# A nanobody against a bacterial class I SAM-dependent methyltransferase

The starting design is a 119-residue nanobody (VHH) that sits side-on against its target, a bacterial class I SAM-dependent methyltransferase, using its framework as well as its CDR loops. Every structure and effect described here is predicted, and none rests on a binding measurement.

Target sequence: MQLNRLEFLAMNNPLRRMHLRFIELRAFQKLLNRHNITLQGKILLDAACGSGYSLRLLQKTFKPKNLIGFDFMPAQARLARRFKGQASYFLGDATQLPLVDELFDGLFAFGMLHHVENWQGAVQEFYRVLSPGGYLLVEEPSRSVVNFFGTYFGFEFPVQGQFEWHEFENVLEKSGFKKIACKNLYCSCLRFYLFQKPLAK

Starting nanobody: QVQLQESGGGLVQAGGSLRLSCAASGSISNIAQRGWYRQAPGKLRELVAAIYRKGSTYYADSVKGRFTISRDNAKNTVYLQMNSLKAEDTAVYYCNAFVREGGRVDLYWGQGTQVTVSS

Predicted structure:
Amino acid sequence: MQLNRLEFLAMNNPLRRMHLRFIELRAFQKLLNRHNITLQGKILLDAACGSGYSLRLLQKTFKPKNLIGFDFMPAQARLARRFKGQASYFLGDATQLPLVDELFDGLFAFGMLHHVENWQGAVQEFYRVLSPGGYLLVEEPSRSVVNFFGTYFGFEFPVQGQFEWHEFENVLEKSGFKKIACKNLYCSCLRFYLFQKPLAK
Amino acid sequence: QVQLQESGGGLVQAGGSLRLSCAASGSISNIAQRGWYRQAPGKLRELVAAIYRKGSTYYADSVKGRFTISRDNAKNTVYLQMNSLKAEDTAVYYCNAFVREGGRVDLYWGQGTQVTVSS
């Protein structure tokens, strides 16, 4: 209970929201811009959208044709129901998304895969729901950062979520993604990736 | 192009029932998924229920056991049977369709139908 409350507060506080807005989203925008990729007016998915703040950011930044978000935590989904915005959302399992194949032009995963026990299955679902040529924008902390919060703040992370970045990259590439770019922040404590699902044959 | 028309909304007492309908017309042969979303004024749009081409279904936790999605392929219509309605179910209900066109899927929405549950 208290560990879940601390994790909940860490995900739903003004400093976290400022970091999302000014650091995390900006990093993804820079990766997209450097590769001349536009997601304006596209169909976007926000994986683990939390209480809905990242949906608001994505809506404002990209003005997507459609924006869908989900979270797997019931407490976050209850907050999202009350959140002001124009996006759609659902409570769902990242390994079994209630969405058709090949829907999204862009998929954003803001530091969520290290919370998912079967994160490889989530990656397979991300691949399935992305359209051919669609982009995956995923951010993950280093293994040492995950261990730090587990050790000193009592955060509960699945053992499988303590992956090295090379292991992470291998799984994504084995799932069919092509790594386009990555960027480190905070002396390699946080890494941002741009992956692409291959174009249709 | 796919056009979607919702009907069946209205005012109902708590504990009551309504059935929503969503008729599809136009280029309907490639619809991959139909669904119902609901939206309170100014809030995010919540996925309530979905039905896939193969017949499997999804339900939001807030409606499991109370709502049932079904379809009539001959009429190109999906239904949402809403039982044991609560005040928190008050919203505009939209149907949608995911339509496969060539190598990609597009998303179509209806105009919405108002459901109001009075206590």

Numbering runs sequentially along each chain and follows no antibody scheme.

Framework residues Arg45 and Leu47 form backbone hydrogen bonds with the target's Ala87 and Tyr89, much as neighbouring strands pair in a sheet. CDR1 and CDR2 meet the target loop around Pro98 and Val100. CDR3 lies across the target's Val100, Leu103 and Asn66, with salt bridges to its Lys65, Glu102 and Asp105. Each mutant is built on and compared with the current lead, which at first is this design.

## The target loop from Pro98 to Glu102

For Q33Y, in CDR1, the predicted effect is negative. The nanobody's Gln33 hydrogen-bonds to the backbone of target Pro98 and Val100 and rests against the Val100 side chain. Tyrosine keeps only the packing. Although the nanobody's Tyr52 also gains contact with Val100, this apparently does not replace an amide that can satisfy exposed backbone groups.

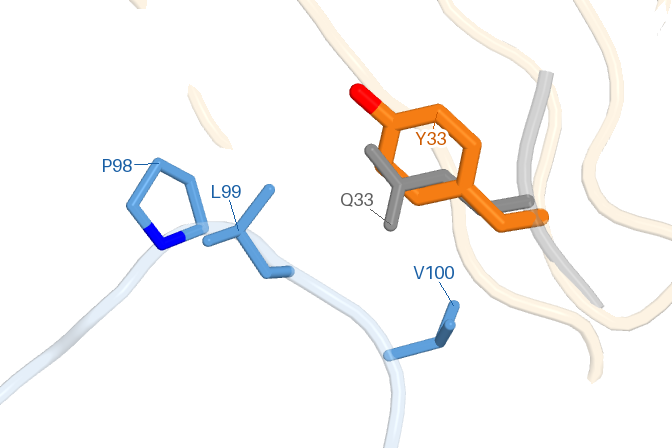
Q33Y beside target Pro98, Leu99 and Val100, with the old side chain in gray, the new one in orange and target residues in blue. Only one of the repeated predictions is pictured each time, with dashes for its possible hydrogen bonds; the discussion ignores those that don't recur across predictions.

The CDR3 mutation R100H also has a negative predicted effect. Arg100 reaches the backbone of target Asp101 and forms a salt bridge with Glu102, whereas the shorter, mostly neutral histidine holds no lasting contact in this model. Farther away, the framework's Glu46 loses its salt bridge to target Arg81, so the cost may not be entirely local.

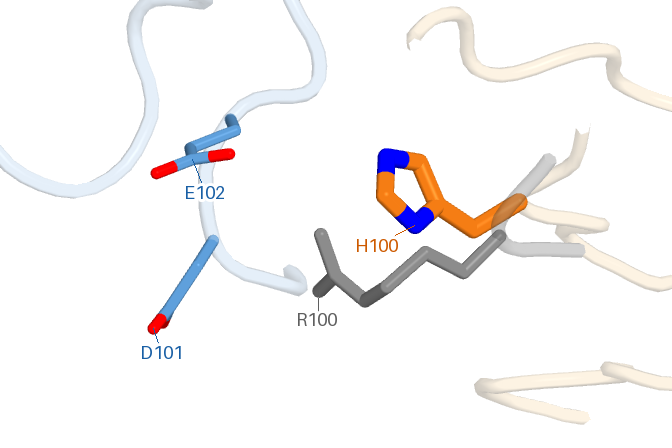
R100H with target Asp101 and Glu102.

## CDR3 and the surface around target Asn66

With L107I, the predicted effect is positive, and this mutant becomes the current lead. Leu107 touches only Asn66 on the target, while isoleucine also reaches Ile43 and Leu103. Branching closer to the backbone seems to fit this largely nonpolar patch better. The framework shifts too: Arg45 gains a hydrogen bond to target Ser88, Arg38 is no longer near the like-charged target Arg81, and Gly42 and Lys43 lose hydrogen bonds to the target backbone.

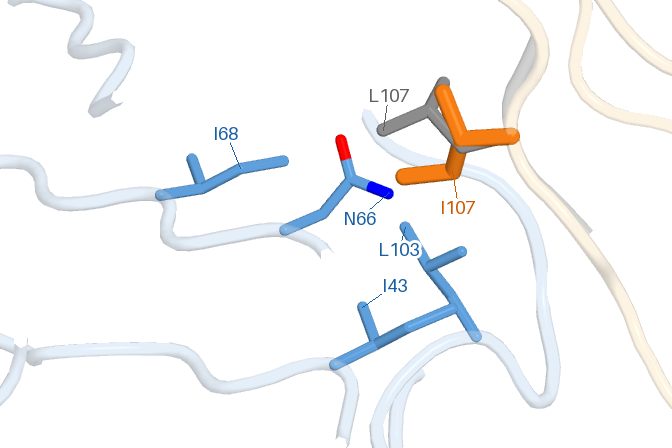
L107I among target Ile43, Asn66, Ile68 and Leu103.

R100N/D106M has a strongly negative predicted effect. In the current lead, Arg100 bonds to the backbone of target Asp101, and Asp106 pairs with target Lys65. The mutant removes both CDR3 charges and cannot be placed on the target with confidence, leaving each mutation's share unknown.

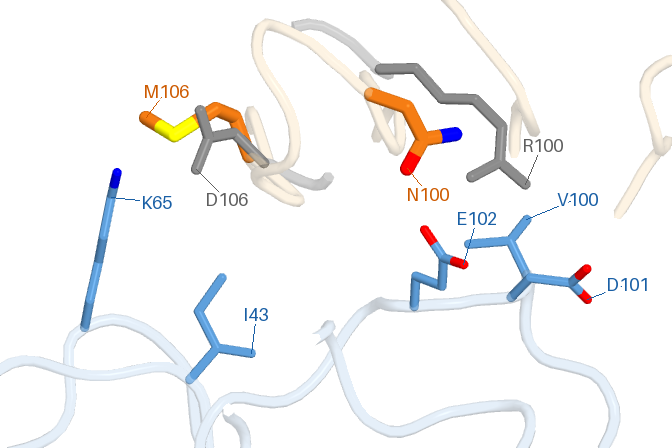
R100N/D106M laid onto the earlier design's pose, near target Lys65, Asp101 and Glu102.

The predicted effect of I107Q is strongly negative as well. No reliable binding arrangement emerges, so there are no new contacts to read. A polar amide is probably a poor substitute where isoleucine lies against the target's Ile43 and Leu103.

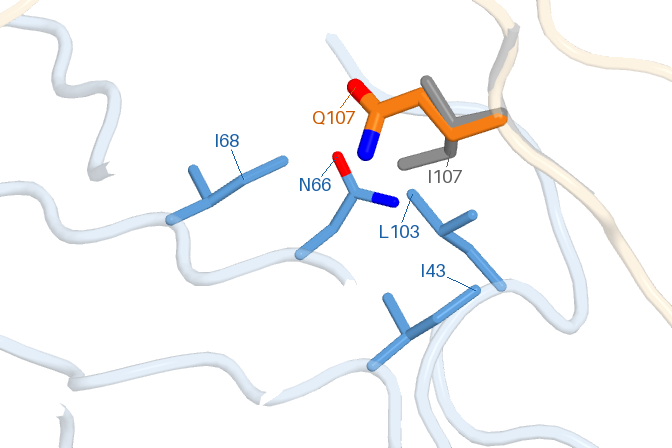
I107Q laid onto the earlier design's pose, with target Ile43, Asn66, Ile68 and Leu103.

## CDR2 at target Pro98, and the CDR3 contacts

Y58F, in CDR2, is predicted to be neutral, and the current lead stays. Removing the hydroxyl of Tyr58 costs a hydrogen bond to the backbone of target Leu91, but the ring still rests on Pro98. The hydrogen bond therefore looks dispensable.

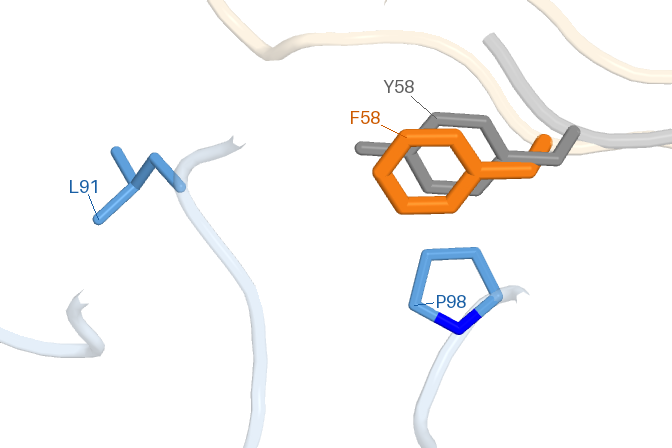
Y58F next to target Leu91 and Pro98.

For I107N, the prediction is strongly negative, again without a trustworthy placement. Asparagine is close to isoleucine in size but polar. Together with the glutamine result, this suggests that the patch around target Leu103 needs a hydrophobic partner.

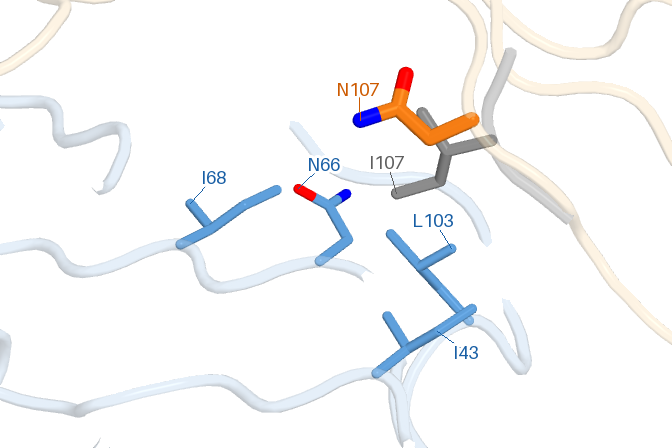
I107N with target Ile43, Asn66, Ile68 and Leu103.

R100Y brings a large negative predicted effect. The tyrosine gives up arginine's hydrogen bond to the backbone of target Asp101 and settles against Leu103 instead. The nanobody's Ala32 gains contact with target Val100, while its Arg45 loses the bond to Ser88. A bulky ring may disturb how CDR3 sits, though these contacts do not fully explain the size of the drop.

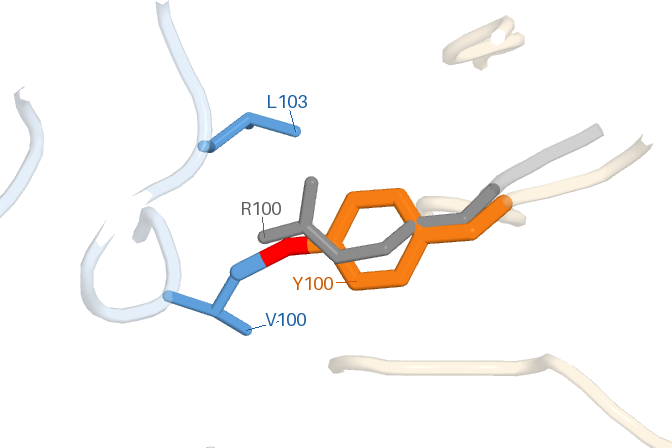
R100Y near target Val100 and Leu103, with the old binder laid onto the new pose.

The predicted effect is strongly negative for V105N/I107Y, whose position on the target is uncertain. The nanobody's Val105 and Ile107 both press on target Leu103 in the current lead. Making one polar and the other much larger plausibly disrupts that shared packing, but this mutant cannot separate the two.

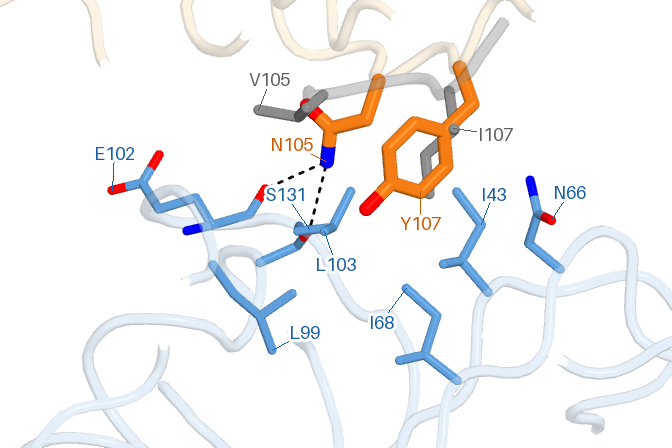
V105N/I107Y with target residues including Ile43, Asn66, Glu102 and Leu103.

R100H/R104E comes out neutral in the prediction and is not carried forward. This time His100 keeps the hydrogen bond to the backbone of target Asp101, which may be why histidine is tolerated here. Arg104 only grazes target Asp105 in the current lead, so little is lost when Glu104 makes no persistent contact. Both the background and the accompanying mutation differ from the earlier R100H mutant, and either could matter.

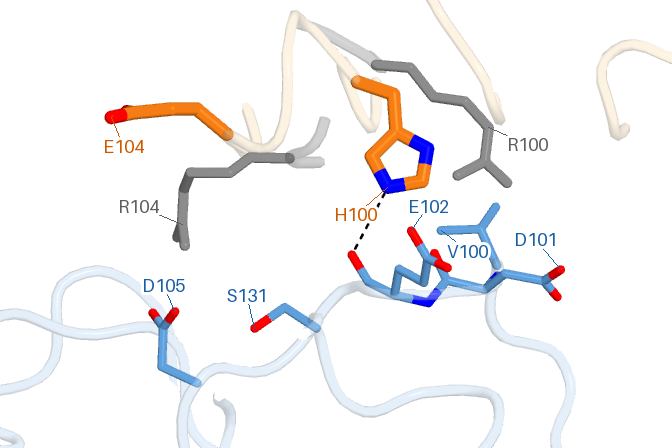
R100H/R104E near target Asp101, Glu102 and Asp105.

Y58T/R104Y gives a strongly negative predicted effect. Thr58 still touches target Pro98 but loses the bond to Leu91, and Tyr104 finds no stable partner. Since Y58F gives up the same bond at no apparent cost, the missing ring at 58 or the new tyrosine at 104 is the likelier cause.

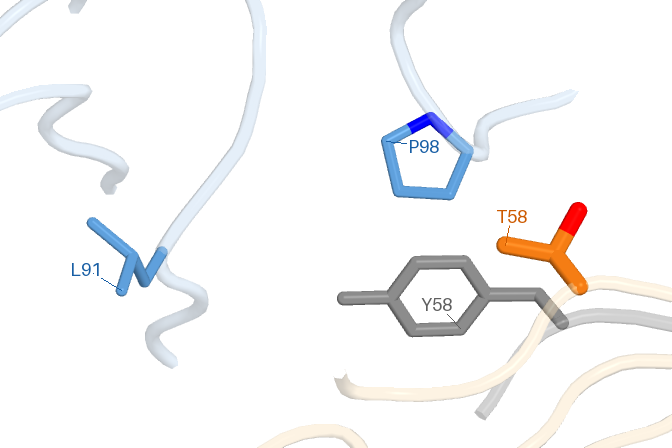
The Y58T mutation with target Leu91 and Pro98.

## The hydrophobic ridge from target Pro98 to Leu103

A32L, in CDR1, has a positive predicted effect and becomes the current lead. Ala32 scarcely reaches target Val100, whereas leucine is long enough to pack against it. The nanobody's Gln33 and Arg100 lose their hydrogen bonds to the backbone of target Val100 and Asp101, respectively, so the added nonpolar contact appears to outweigh them.

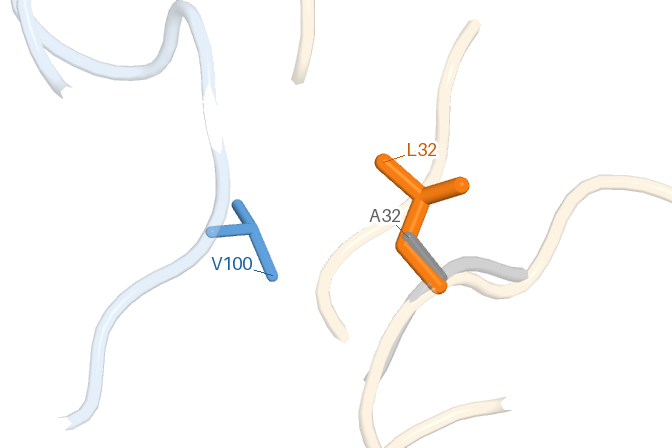
A32L beside target Val100.

With Y58K/R104L, the predicted effect is strongly negative, and no dependable complex is modelled. A flexible, charged lysine replaces the ring on target Pro98. Leucine, meanwhile, cannot keep the salt bridge that Arg104 makes to target Asp105 in the current lead. Either loss could contribute.

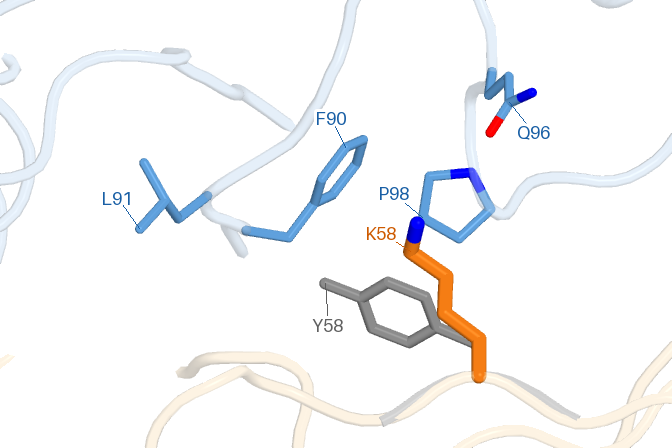
The Y58K mutation laid onto the earlier design's pose, with target Phe90, Leu91, Gln96 and Pro98.

The prediction for L32D/R104I is negative. Asp32 still touches target Val100 but puts a charge against a nonpolar side chain, and Ile104 loses the salt bridge to target Asp105. Both are plausible costs. The nanobody's Arg100 regains its bond to the backbone of target Asp101, which is evidently not enough to compensate.

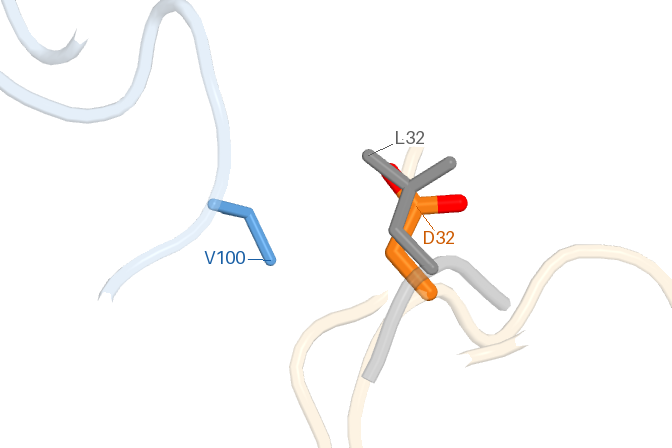
The L32D mutation beside target Val100.

F98Y, in CDR3, is negative in its predicted effect. The nanobody's Phe98 nestles against target Leu99, Val100 and Leu103, and tyrosine loses the Leu99 contact. Its hydroxyl gains no hydrogen bond to the target and probably sits poorly in such oily surroundings.

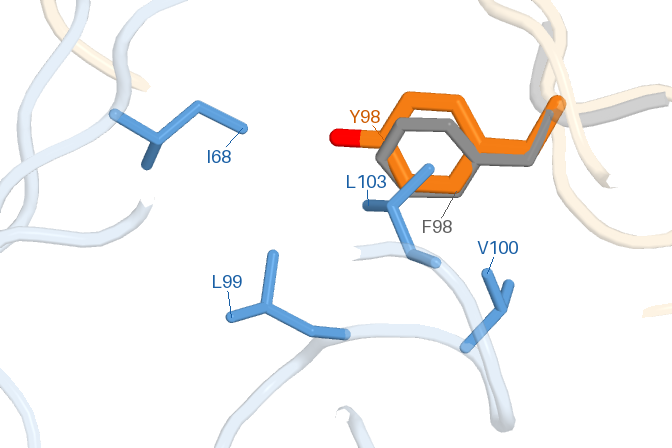
F98Y among target Ile68, Leu99, Val100 and Leu103.

I107Y on its own has a strongly negative predicted effect. Isoleucine contacts target Asn66 and Leu103 in the current lead, but tyrosine keeps only Asn66. Distant contacts also go, including those from the nanobody's Gln33 to target Pro98, Leu44 to Ala80 and Arg45 to Ser88. The ring seems too large for the site and may shift the whole nanobody.

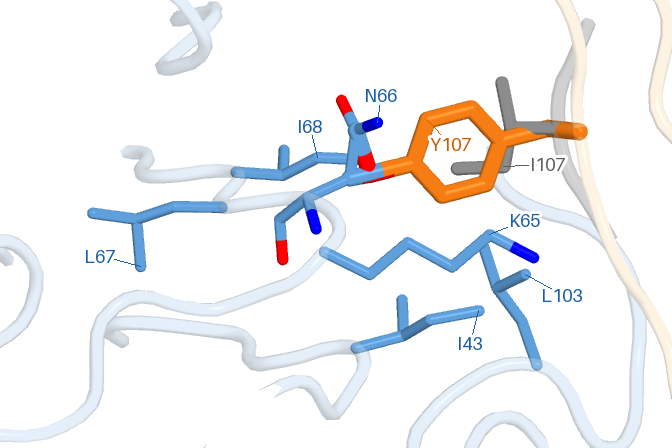
I107Y with target residues including Ile43, Lys65, Asn66 and Leu103.

For Y52F/Y58W, both in CDR2, the predicted effect is positive, and the pair is kept. Phe52 trades a hydrogen bond to the backbone of target Leu99 for packing against that residue, while staying on Pro98. Trp58 gives up the bond to Leu91 and spans target Phe90 and Pro98. Elsewhere, Gln33 recovers its bond to the backbone of target Val100, and Arg45 loses its bond to Ser88. Broader hydrophobic coverage is a reasonable explanation, though neither mutation can be credited alone.

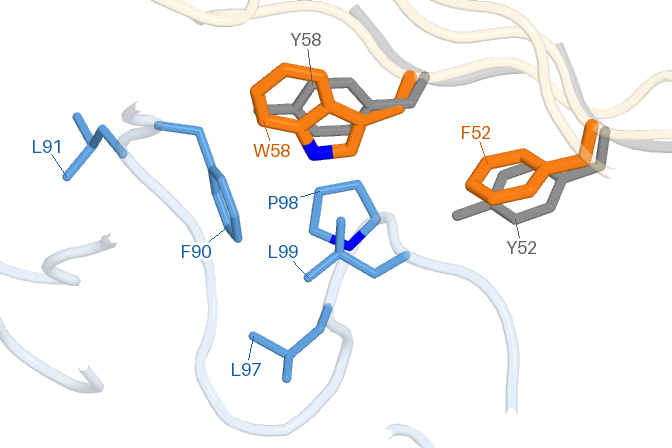
Y52F/Y58W with target Phe90, Leu91, Leu97, Pro98 and Leu99.

## The whole interface

The best design overall is A32L/Y52F/Y58W/L107I. It is predicted to be far better than the starting nanobody, and its interface is modelled with confidence.

Final nanobody: QVQLQESGGGLVQAGGSLRLSCAASGSISNILQRGWYRQAPGKLRELVAAIFRKGSTWYADSVKGRFTISRDNAKNTVYLQMNSLKAEDTAVYYCNAFVREGGRVDIYWGQGTQVTVSS

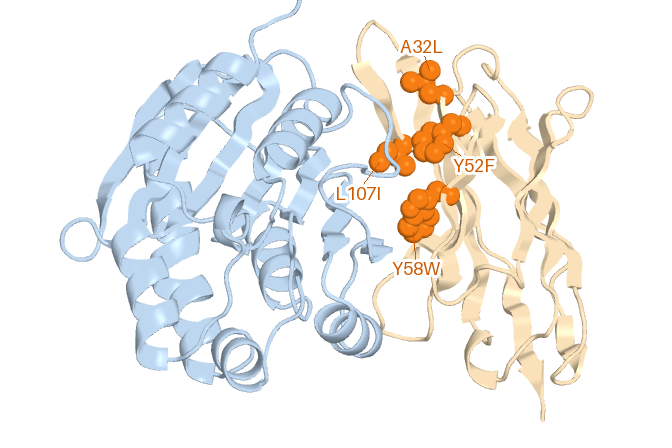
The final complex, with the target in pale blue, the nanobody in pale orange and side chains that differ from the start as orange spheres.

The predictions favor nonpolar coverage of the target's Phe90, Pro98, Leu99, Val100 and Leu103. On the nanobody, that means leucine at 32, phenylalanine at 98, the pairing of Phe52 with Trp58, and a branched aliphatic residue at 107, preferably isoleucine. Gln33 is worth keeping for its bonds to the target backbone, while the hydroxyls at 52 and 58 appear expendable.

Around this core, the modelled interface retains the framework's backbone pairing with target Ala87 and Tyr89, and the packing of Val105 on target Leu103. The nanobody's Arg100, Arg104 and Asp106 meet target Glu102, Asp105 and Lys65, respectively, although the neutral R100H/R104E mutant suggests that the arginines are not strictly required.

The predictions argue most clearly against an amide or tyrosine at 107, and against tyrosine at 33, 98 or 100. Losing the ring at 58, placing a charge at 32, making 105 polar, removing the charge at 106 and putting a hydrophobic residue at 104 also look unfavorable, but that evidence comes only from combined mutations.